# An antibody Fv against a DUF4375 protein

The site on this DUF4375 domain-containing protein from Alteromonadaceae posed a mixed chemical problem. Its helices presented aromatic and aliphatic side chains among asparagines and acidic residues, so a binder had to cover nonpolar surface while leaving amides and carboxylates with partners or access to water.

Target sequence: MADSLDVVFEFVEPVIEKLEKKGSDSLSELETTILSVWLLEADVNNGGFNQYFWNSSGDFANQVVSSLHNIGAVETAGIVKAALANFPNSTPPTNRIERQNTLEALEESGALKLDSLDSEFYEYPCDLTELMYQYLLNQGAVSGT

Starting Fv: VH: EVQLQQSGPELVKPGASVKMSCKASGYNFYWYYIHWVKQKPGQGLEWIGYIEPAIGKAKYNEKFKGKATLTSDKSSSTAYMELSSLTSEDSAVYYCARSKHLDYWGQGTLVTVSA VL: DIVMTQSPATLSVTPGDRVSLSCRASQSVDYYLHWYRQKSHESPRLLIKYRSRRESGIPSRFSGSGSGSDFTLSINSVEPEDVGVYYCQNNEDDLYTFGSGTKLEIK

Co-folded model of the target and the binder:
């Protein structure tokens, strides 16, 4: 786990810099796949789906289910899909301020049901680090160690 | 179990710097912020900032910019705080705590600044 | 700059009492309000997150309520182990602000 996590991070670190300097349109499908899953895992662990949708990581929210399928994280993809379903048309706004406003409105009305999905995510039905690592190996983007 | 083990007490002179550590275990260090919180004797809690290991970035309470420097070492699952230009106002217990909700706390590091 | 003011500063009670600890923010903080207890010589412990959601392992006698700028932590039957200082905390806009604290003591 620690070795594969470090390898994935070494791939992700320059992708984060590229995103910041050149925007998301500059990212390849591989880069988007790994980055979106990395950011999902980081924010959901740290503060649940609420944090994920609140933070800039949520700019990838409409992509991340596809990314999870790409790496074979089918059960986790189902959890995230259920989290997206809290939003109108199951589509969180890609604009962060609009998404934050929508999230607050859903909280205020009592319509936001994320706590049980956080709990399901924390059961880790898929080993996301290992799946990202294997995906990178299979794509020829990293060397096995 | 989740544990945050902080370094031992420090007795330091005014004007010096001190660097303390917070070693995490029982969870994946990359995925959780590590916050630092100051508590002077008999006083309340004051947030200093956090380090975000997943992306290697820190955020600071404006009051502590220039005073505190937050870093982490992912290979050792350890977060660090360095306090510079110490004065008696820096004498306190310093806690580390993890995640957005500060759900687990270290035991605290006592810093005493004494002439 | 949000200021979190807690009242009373000290509350002396008898075991079994129902108590309410107040937290007032200088501006609306709504959802992002959390509660901690710090026992003497111990680290703080998270009790309640998001106004009313008890953290795992926290007894049901603890409950949180409120909205806007006015929040309450309730203990419906105080036990001797509840002695300590209680802090509210807000992290709206990713800035973490602790309240002034309420010390709960047993008479």
């Amino acid at each position: 786990m620690a070795d594969s996590l470090d390898v994935v991070f070494e791939f992700v670190e320059p992708v984060i810099e590229k995103l910041e300097k050149k925007g998301s349109d500059s990212l390849s499908e591989l880069e988007t796949t790994i980055l979106s899953v990395w950011l999902l895992e980081a924010d959901v662990n740290n503060g649940g789906f609420n944090q994920y949708f609140w933070n800039s990581s949520g700019d990838f929210a409409n992509q991340v289910v596809s990314s999870l399928h790409n790496i074979g994280a089918v059960e986790t993809a189902g959890i995230v899909k259920a989290a997206l379903a809290n939003f109108p048309n199951s589509t969180p706004p890609t604009n962060r301020i609009e998404r934050q406003n929508t999230l607050e409105a859903l909280e205020e009305s009592g319509a936001l049901k994320l706590d049980s999905l956080d709990s399901e995510f924390y059961e880790y039905p898929c080993d996301l680090t290992e799946l990202m690592y294997q995906y990178l190996l299979n794509q020829g983007a990293v060397s096995g160690t | 179990e989740v544990q945050l083990q902080q370094s031992g007490p420090e007795l330091v002179k005014p004007g010096a710097s001190v660097k303390m550590s917070c070693k995490a275990s029982g969870y994946n260090f990359y995925w959780y912020y590590i916050h630092w919180v100051k508590q002077k004797p008999g006083q309340g809690l004051e947030w200093i900032g956090y380090i975000e290991p997943a992306i290697g970035k820190a955020k600071y309470n404006e009051k502590f910019k220039g005073k505190a420097t937050l870093t982490s070492d992912k290979s050792s699952s350890t977060a660090y705080m360095e306090l510079s230009s110490l004065t008696s106002e820096d004498s306190a217990v310093y806690y580390c705590a993890r995640s957005k909700h500060l759900d687990y706390w270290g035991q605290g590091t006592l810093v005493t600044v004494s002439a | 700059d949000i200021v979190m003011t807690q009242s009373p500063a000290t509350l002396s009670v008898t075991p079994g009492d129902r108590v309410s600890l107040s937290c007032r923010a200088s501006q609306s903080v709504d959802y992002y309000l959390h509660w901690y207890r710090q026992k003497s010589h111990e680290s703080p412990r998270l009790l309640i997150k998001y106004r009313s959601r008890r953290e795992s392992g926290i007894p049901s006698r603890f409950s949180g309520s409120g909205s806007g700028s006015d929040f309450t932590l309730s203990i419906n039957s105080v036990e001797p182990e509840d002695v300590g200082v209680y802090y509210c905390q807000n992290n709206e806009d990713d800035l973490y602000t602790f309240g002034s604290g309420t010390k709960l003591e047993i008479k």

Every structure and effect reported here came from computational prediction, not measurement. Numbering runs sequentially along each chain, and residues not marked heavy-chain or light-chain belong to the target.

## Around target Gly47, Trp54 and Phe9

The first mutant combined heavy-chain His101Tyr with light-chain Tyr32Phe. The histidine had rested against target Gly47, while the tyrosine had hydrogen-bonded to Asn50 and lain against Trp54. With the starting Fv as the baseline, the pair raised predicted affinity, and this mutant became the current lead.

The new tyrosine stayed on Gly47 and bonded to its backbone, the phenylalanine kept Trp54 but gave up the Asn50 bond, and heavy-chain Ile55 reached Phe9. A larger ring may have covered the glycine better, though either change could have supplied the gain.

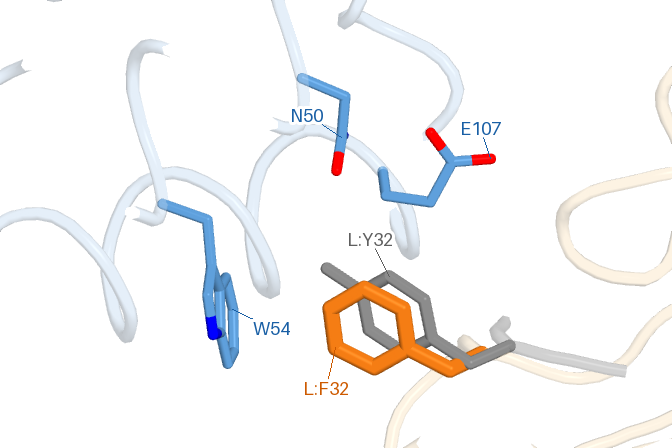
Light-chain Tyr32Phe, with the old side chain gray, the new one orange, and target Asn50, Trp54 and Glu107 blue. Here and below, any dashes link polar atoms that lie close in one sampled model; the description keeps to bonds found in a majority of the models.

Next came heavy-chain Ala54Val and light-chain Glu92Tyr. The alanine had only grazed Phe9, and the glutamate had no consistent partner. Once both changes were made, the Fv was predicted to grip more tightly than the current lead, and both were carried forward.

The valine settled against Phe9 and the tyrosine brushed Trp54. Light-chain Tyr50 dropped a bond to Asn50 and took over the Gly47 backbone bond from heavy-chain Tyr101. Fuller nonpolar contact and one less carboxylate near an acidic surface were both plausible contributors.

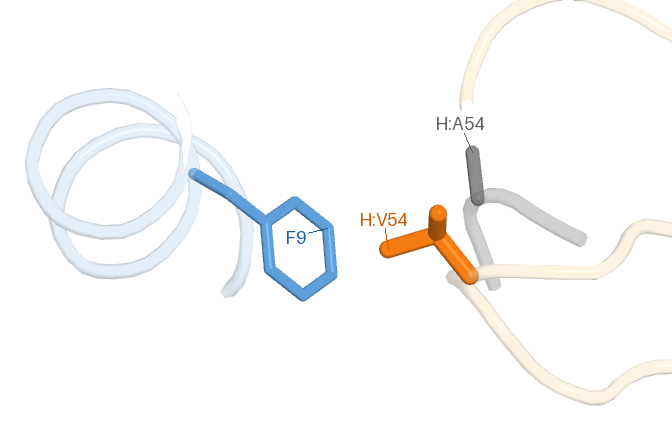
Heavy-chain Ala54Val beside target Phe9.

## The heavy-chain loops and the light-chain face

Heavy-chain Trp31Leu was paired with light-chain Arg51Asn. The tryptophan had touched Leu5, Trp38, Glu41, Ala42 and Asn45 and hydrogen-bonded to Glu41, while the arginine had formed salt bridges with Glu107 and Glu108. Predicted binding came out far weaker than for the current lead.

The mutant could not be placed reliably on the target, so its contacts were unknown. Leucine lacks the indole's breadth and hydrogen-bond donor, and asparagine lacks the charge, either of which might have mattered.

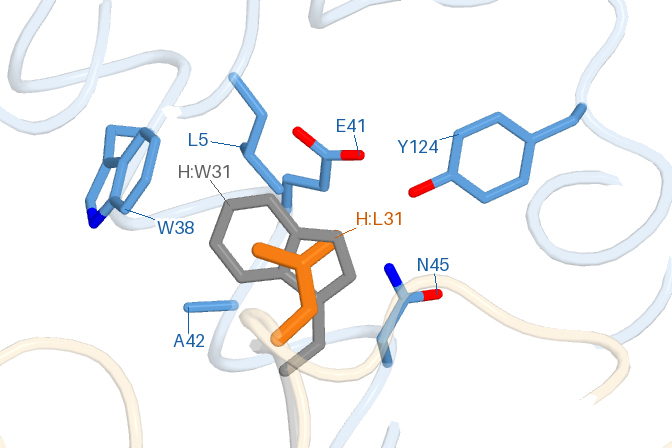
Heavy-chain Trp31Leu with target Leu5, Trp38, Glu41, Ala42, Asn45 and Tyr124.

Heavy-chain Ser99Thr and light-chain Tyr50Lys replaced a serine that skimmed Asn46 and a tyrosine that lay against Asn50 and bonded to the Gly47 backbone. Relative to the current lead, they lowered predicted affinity sharply.

The threonine still only skimmed Asn46, and the lysine formed a salt bridge with Asp115. That charge pair may have been a poor exchange for a ring against Asn50, or the branched threonine may have disturbed its neighbours, since heavy-chain Tyr32 lost contact with Asn46.

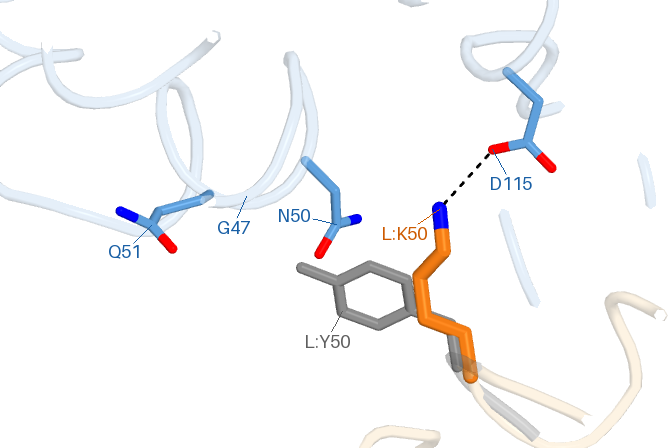
Light-chain Tyr50Lys with target Gly47, Asn50, Gln51 and Asp115.

Light-chain Asp30Asn and Tyr31Glu came together. The aspartate had sat against the like-charged Glu104, and the tyrosine had touched Glu107 and Asn50, bonding to the latter. So changed, the Fv was expected to grip about as tightly as the current lead, which was retained.

The asparagine stayed against Glu104, and the glutamate kept the Asn50 bond but lay close to Glu107. One repulsion had perhaps been traded for another.

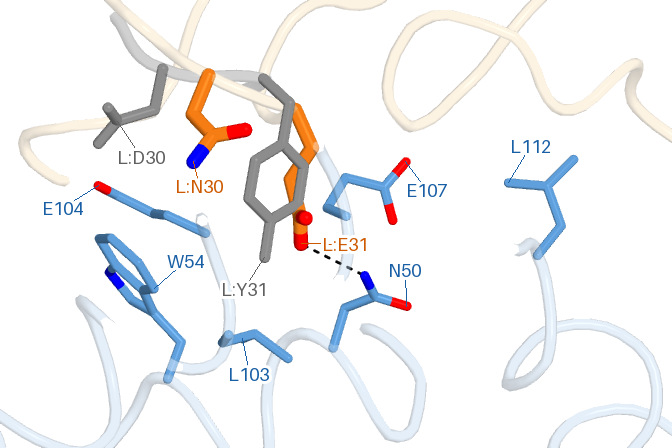
Light-chain Asp30Asn and Tyr31Glu among target residues including Asn50, Glu104 and Glu107.

Heavy-chain Tyr32Leu and Tyr33His altered the stretch facing target Asn45 and Asn46. The first tyrosine had touched both and bonded to Asn45, and the second had lain on Asn46, bonding to it through its own backbone. Modelled binding came out much weaker than for the current lead.

The histidine kept its predecessor's contacts and added a bond to Asn46, whereas the leucine merely touched Asn45. Heavy-chain Tyr30 also lost Asp6 and Trp38, suggesting that the loop as a whole sat less well.

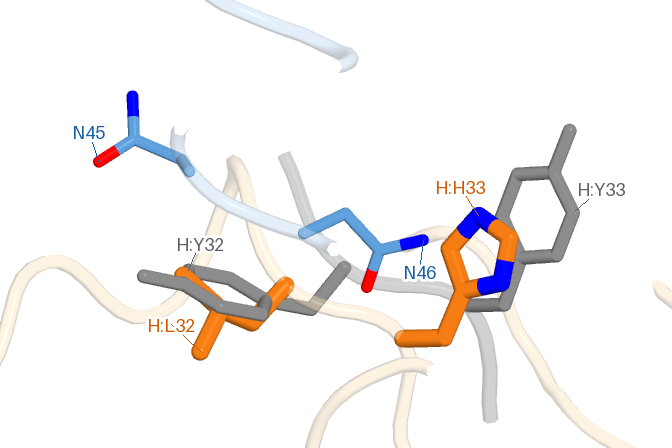
Heavy-chain Tyr32Leu and Tyr33His beside target Asn45 and Asn46.

Heavy-chain Tyr101Thr and light-chain Phe32Trp changed the rings lying on Gly47 and Trp54, respectively. Against the current lead, the pair greatly reduced computed affinity.

The threonine left Gly47 and scarcely reached Asn46, while the tryptophan remained on Trp54. Uncovering the glycine was a likely cost, although the bulkier indole could also have contributed.

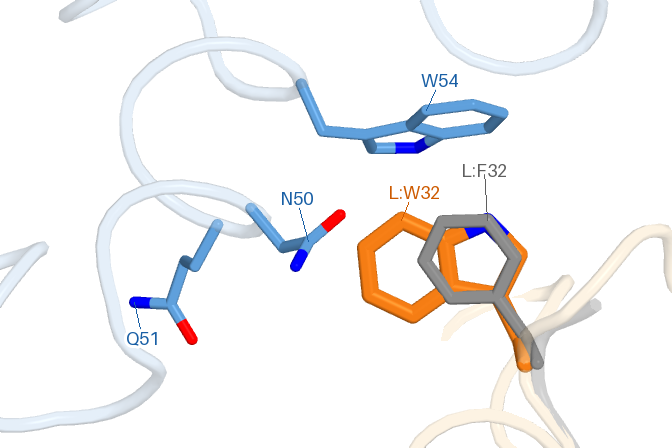
Light-chain Phe32Trp with target Asn50, Gln51 and Trp54.

## CDR-H1 and CDR-L1

Heavy-chain Tyr30Ser was made alone, at a residue that had leaned on Leu5 and Trp38 and hydrogen-bonded to Asp6. With serine there, the Fv was predicted to hold the target more loosely than the current lead did.

Only a glancing contact with Leu5 remained at this position. Serine kept a hydroxyl, but apparently lacked the reach to deliver it to Asp6 or to cover the nonpolar neighbours.

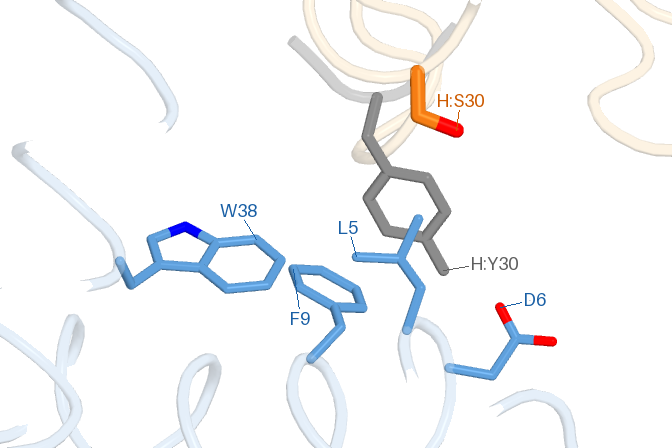
Heavy-chain Tyr30Ser with target Leu5, Asp6, Phe9 and Trp38.

Heavy-chain Tyr32His was combined with light-chain Tyr31Phe. The first tyrosine had contacted Asn45 and Asn46 and the second Asn50 and Glu107, with hydrogen bonds to Asn45 and Asn50, respectively. Predicted binding was far weaker than for the current lead.

The histidine bonded to the Asn45 backbone but lost Asn46, and heavy-chain Tyr30 and Trp31 shed contacts. The phenylalanine spread onto Trp54, Leu103 and Glu104 but could not bond to Asn50. Broader contact seemingly failed to make up for a lost bond or an unsettled CDR-H1.

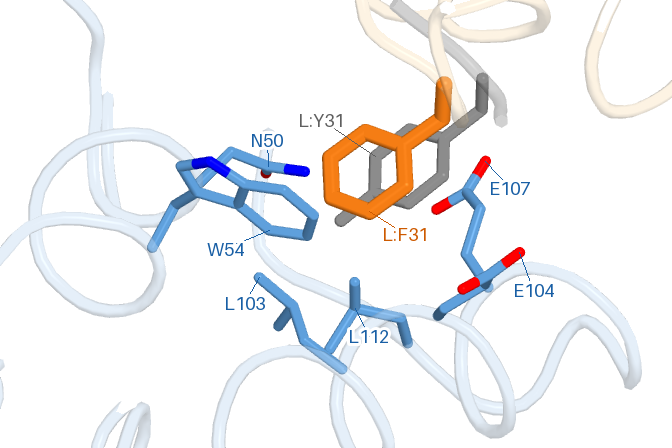
Light-chain Tyr31Phe with target Asn50, Trp54, Leu103, Glu104, Glu107 and Leu112.

Light-chain Asp30Ser revisited the aspartate lying against Glu104. With the current lead as the baseline, this single change raised predicted affinity and was carried forward.

The serine hydrogen-bonded to Glu104, while light-chain Tyr50 lost its bond to the Gly47 backbone. Replacing a repelling carboxylate with a small donor probably explained the gain. The earlier asparagine had also removed this charge, but alongside a new glutamate that could have masked any benefit.

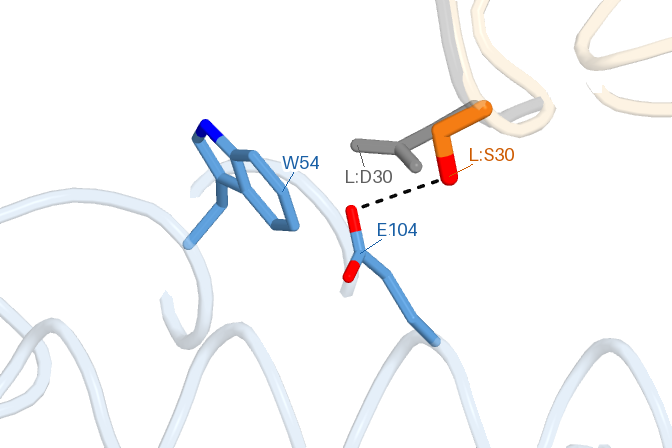
Light-chain Asp30Ser beside target Trp54 and Glu104.

## The CDR3 loops and their neighbours

Heavy-chain Ser99Thr returned with light-chain Tyr92Lys. The serine had grazed Asn46, and the tyrosine by now lay on Trp54 and bonded to Glu104. With both changes made, the modelled grip was far looser than the current lead's.

The lysine kept Trp54 but lost the Glu104 bond. The threonine pressed against Asn46, and heavy-chain Tyr32 lost both that residue and its bond to Asn45. Both mutants carrying this threonine had thus fared badly, hinting at crowding near Asn46, although it was never tried alone.

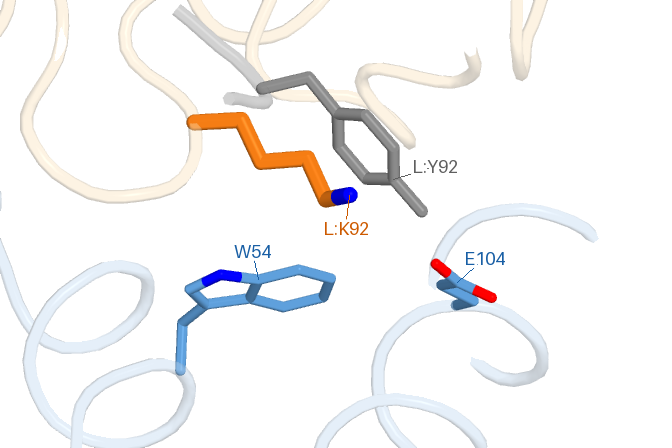
Light-chain Tyr92Lys beside target Trp54 and Glu104.

Heavy-chain Trp31Ser and Tyr101Gln replaced the indole lodged among Leu5, Trp38, Glu41, Ala42 and Asn45, and the ring on Gly47. Computed binding came out much weaker than for the current lead.

The Fv shifted on the target. The serine met Tyr122 and Tyr124, bonding to the Tyr122 backbone, and the glutamine hardly reached Gly47. One or both rings had presumably held the original orientation.

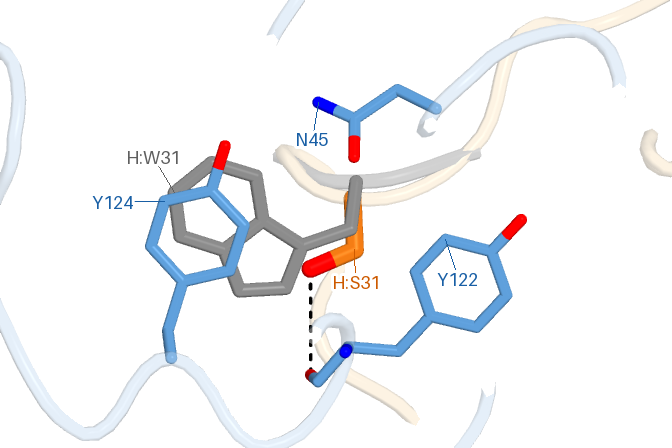
Heavy-chain Trp31Ser near target Asn45, Tyr122 and Tyr124, with the previous Fv superposed on the new pose.

Heavy-chain Trp31Gly removed the same indole from its place by Trp38 and Glu41, with no accompanying change. Compared with the current lead, it lowered predicted affinity steeply.

The Fv moved again, leaving the glycine in faint contact with Asn45, Tyr122 and Tyr124, and heavy-chain Tyr30 lost Leu5, Asp6 and Phe9. Here the loss could be assigned to the tryptophan, which appeared to anchor the whole loop.

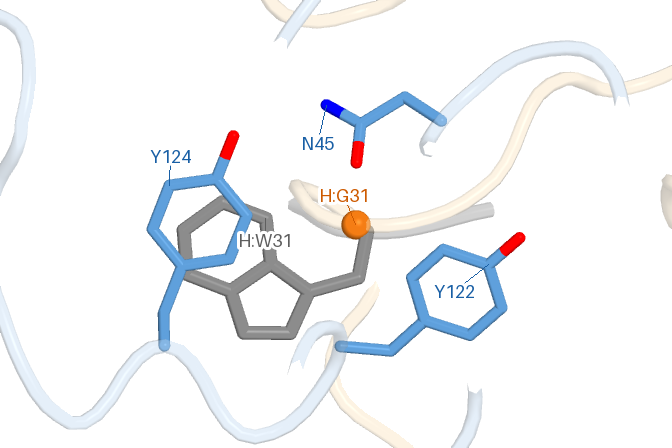
Heavy-chain Trp31Gly near target Asn45, Tyr122 and Tyr124, with the previous Fv superposed on the new pose.

Heavy-chain Tyr101Phe took the hydroxyl off the ring covering Gly47. This mutant was expected to grip about as tightly as the current lead, and was not adopted.

The phenylalanine lay on Gly47 as the tyrosine had. Glycine leaves its backbone accessible to a flat ring, and that contact seemed to matter more than the hydroxyl.

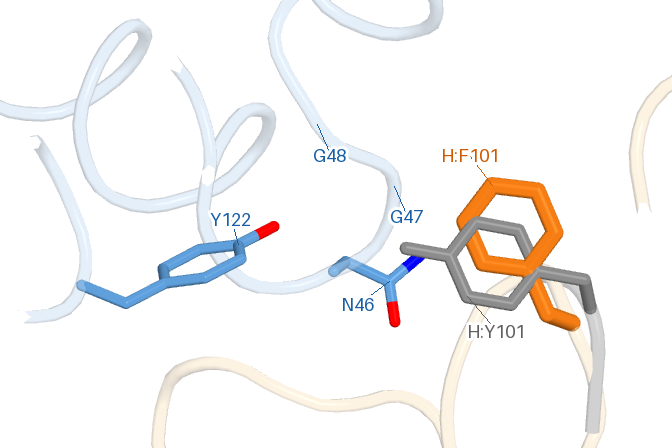
Heavy-chain Tyr101Phe with target Asn46, Gly47, Gly48 and Tyr122.

Heavy-chain Tyr101Val and light-chain Ser30His changed that same ring on Gly47 and the serine bonded to Glu104. Predicted binding came out weaker than for the current lead.

The histidine preserved the Glu104 bond and added contact with Trp54, whereas the valine left Gly47 and just brushed Asn46. The missing ring was the likelier cause, in keeping with the threonine and glutamine mutants, though all three carried a second change.

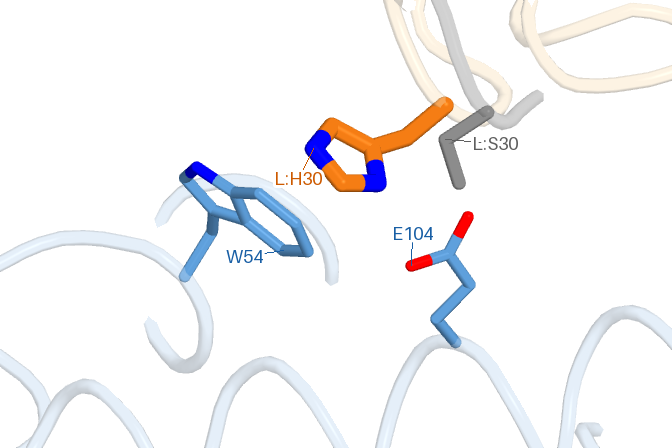
Light-chain Ser30His beside target Trp54 and Glu104.

## CDR-L2 and the contact with target Asn46

Heavy-chain Tyr33Phe accompanied light-chain Arg51Pro. The tyrosine had lain on Asn46, and the arginine had held Glu107 through a salt bridge and a bond to its backbone. Together they kept computed affinity at about the current lead's level, and neither was taken forward.

The phenylalanine retained the Asn46 contact and backbone bond, which needed no hydroxyl. The proline nearly lost Glu107, so either that salt bridge contributed little or new bonds elsewhere, to Gly47 and Asn50, compensated.

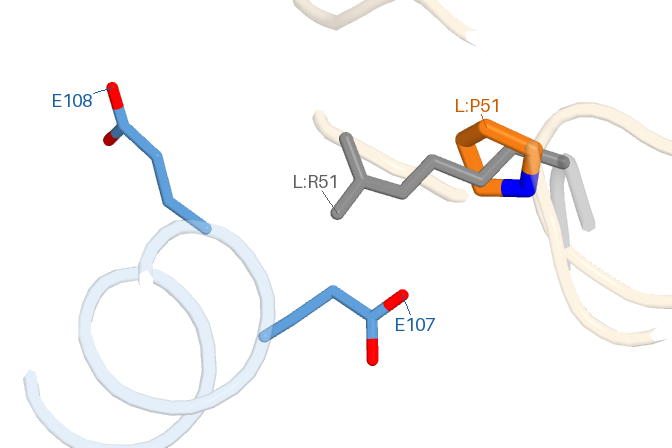
Light-chain Arg51Pro beside target Glu107 and Glu108.

Light-chain Tyr50Phe altered the ring resting against Asn50. After this change, the Fv was predicted to hold about as tightly as the current lead, which stayed in place.

The phenylalanine made the same contact. The tyrosine had no hydrogen bond to the target in this lead, so its hydroxyl was probably dispensable.

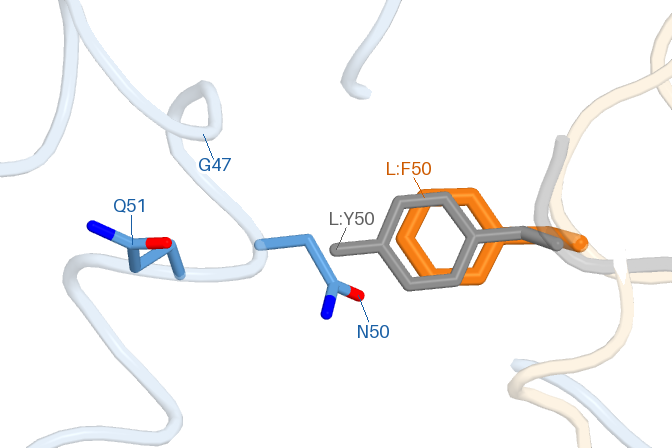
Light-chain Tyr50Phe with target Gly47, Asn50 and Gln51.

## The whole interface

The best design carried heavy-chain Ala54Val and His101Tyr with light-chain Asp30Ser, Tyr32Phe and Glu92Tyr. Its interface was modelled with confidence, and its predicted binding was far stronger than the starting Fv's.

Final Fv: VH: EVQLQQSGPELVKPGASVKMSCKASGYNFYWYYIHWVKQKPGQGLEWIGYIEPVIGKAKYNEKFKGKATLTSDKSSSTAYMELSSLTSEDSAVYYCARSKYLDYWGQGTLVTVSA VL: DIVMTQSPATLSVTPGDRVSLSCRASQSVSYFLHWYRQKSHESPRLLIKYRSRRESGIPSRFSGSGSGSDFTLSINSVEPEDVGVYYCQNNYDDLYTFGSGTKLEIK

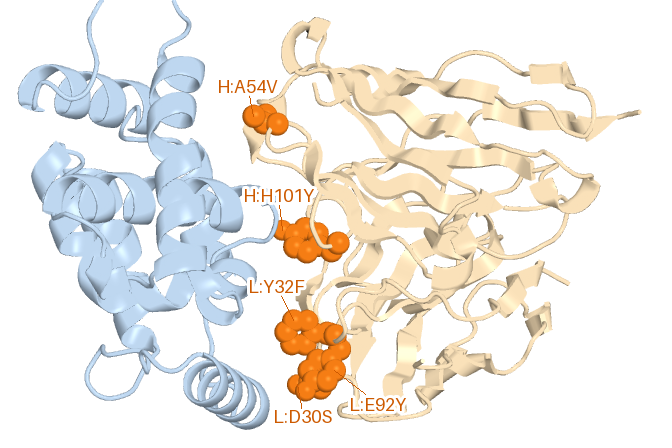
The final complex, with the target pale blue, the Fv pale orange and side chains that differ from the start as orange spheres.

The predictions favored an aromatic CDR-H1. The clearest evidence was for heavy-chain Trp31 against target Trp38 and Glu41, and heavy-chain Tyr30 reaching Leu5 and Asp6. Paired changes also supported heavy-chain Tyr32 on Asn45 and Asn46, heavy-chain Val54 on Phe9, and a ring over Gly47 at heavy-chain position 101, where tyrosine and phenylalanine served about equally.

On the light chain, they favored a small neutral donor at position 30 facing target Glu104 and, less certainly, rings at positions 32 and 92 against target Trp54 and at position 50 against target Asn50. They argued against shrinking the heavy-chain aromatics, placing a carboxylate beside Glu104 and, tentatively, branching at heavy-chain position 99. Acidic as the site was, they gave no support for trading a contacting ring for lysine.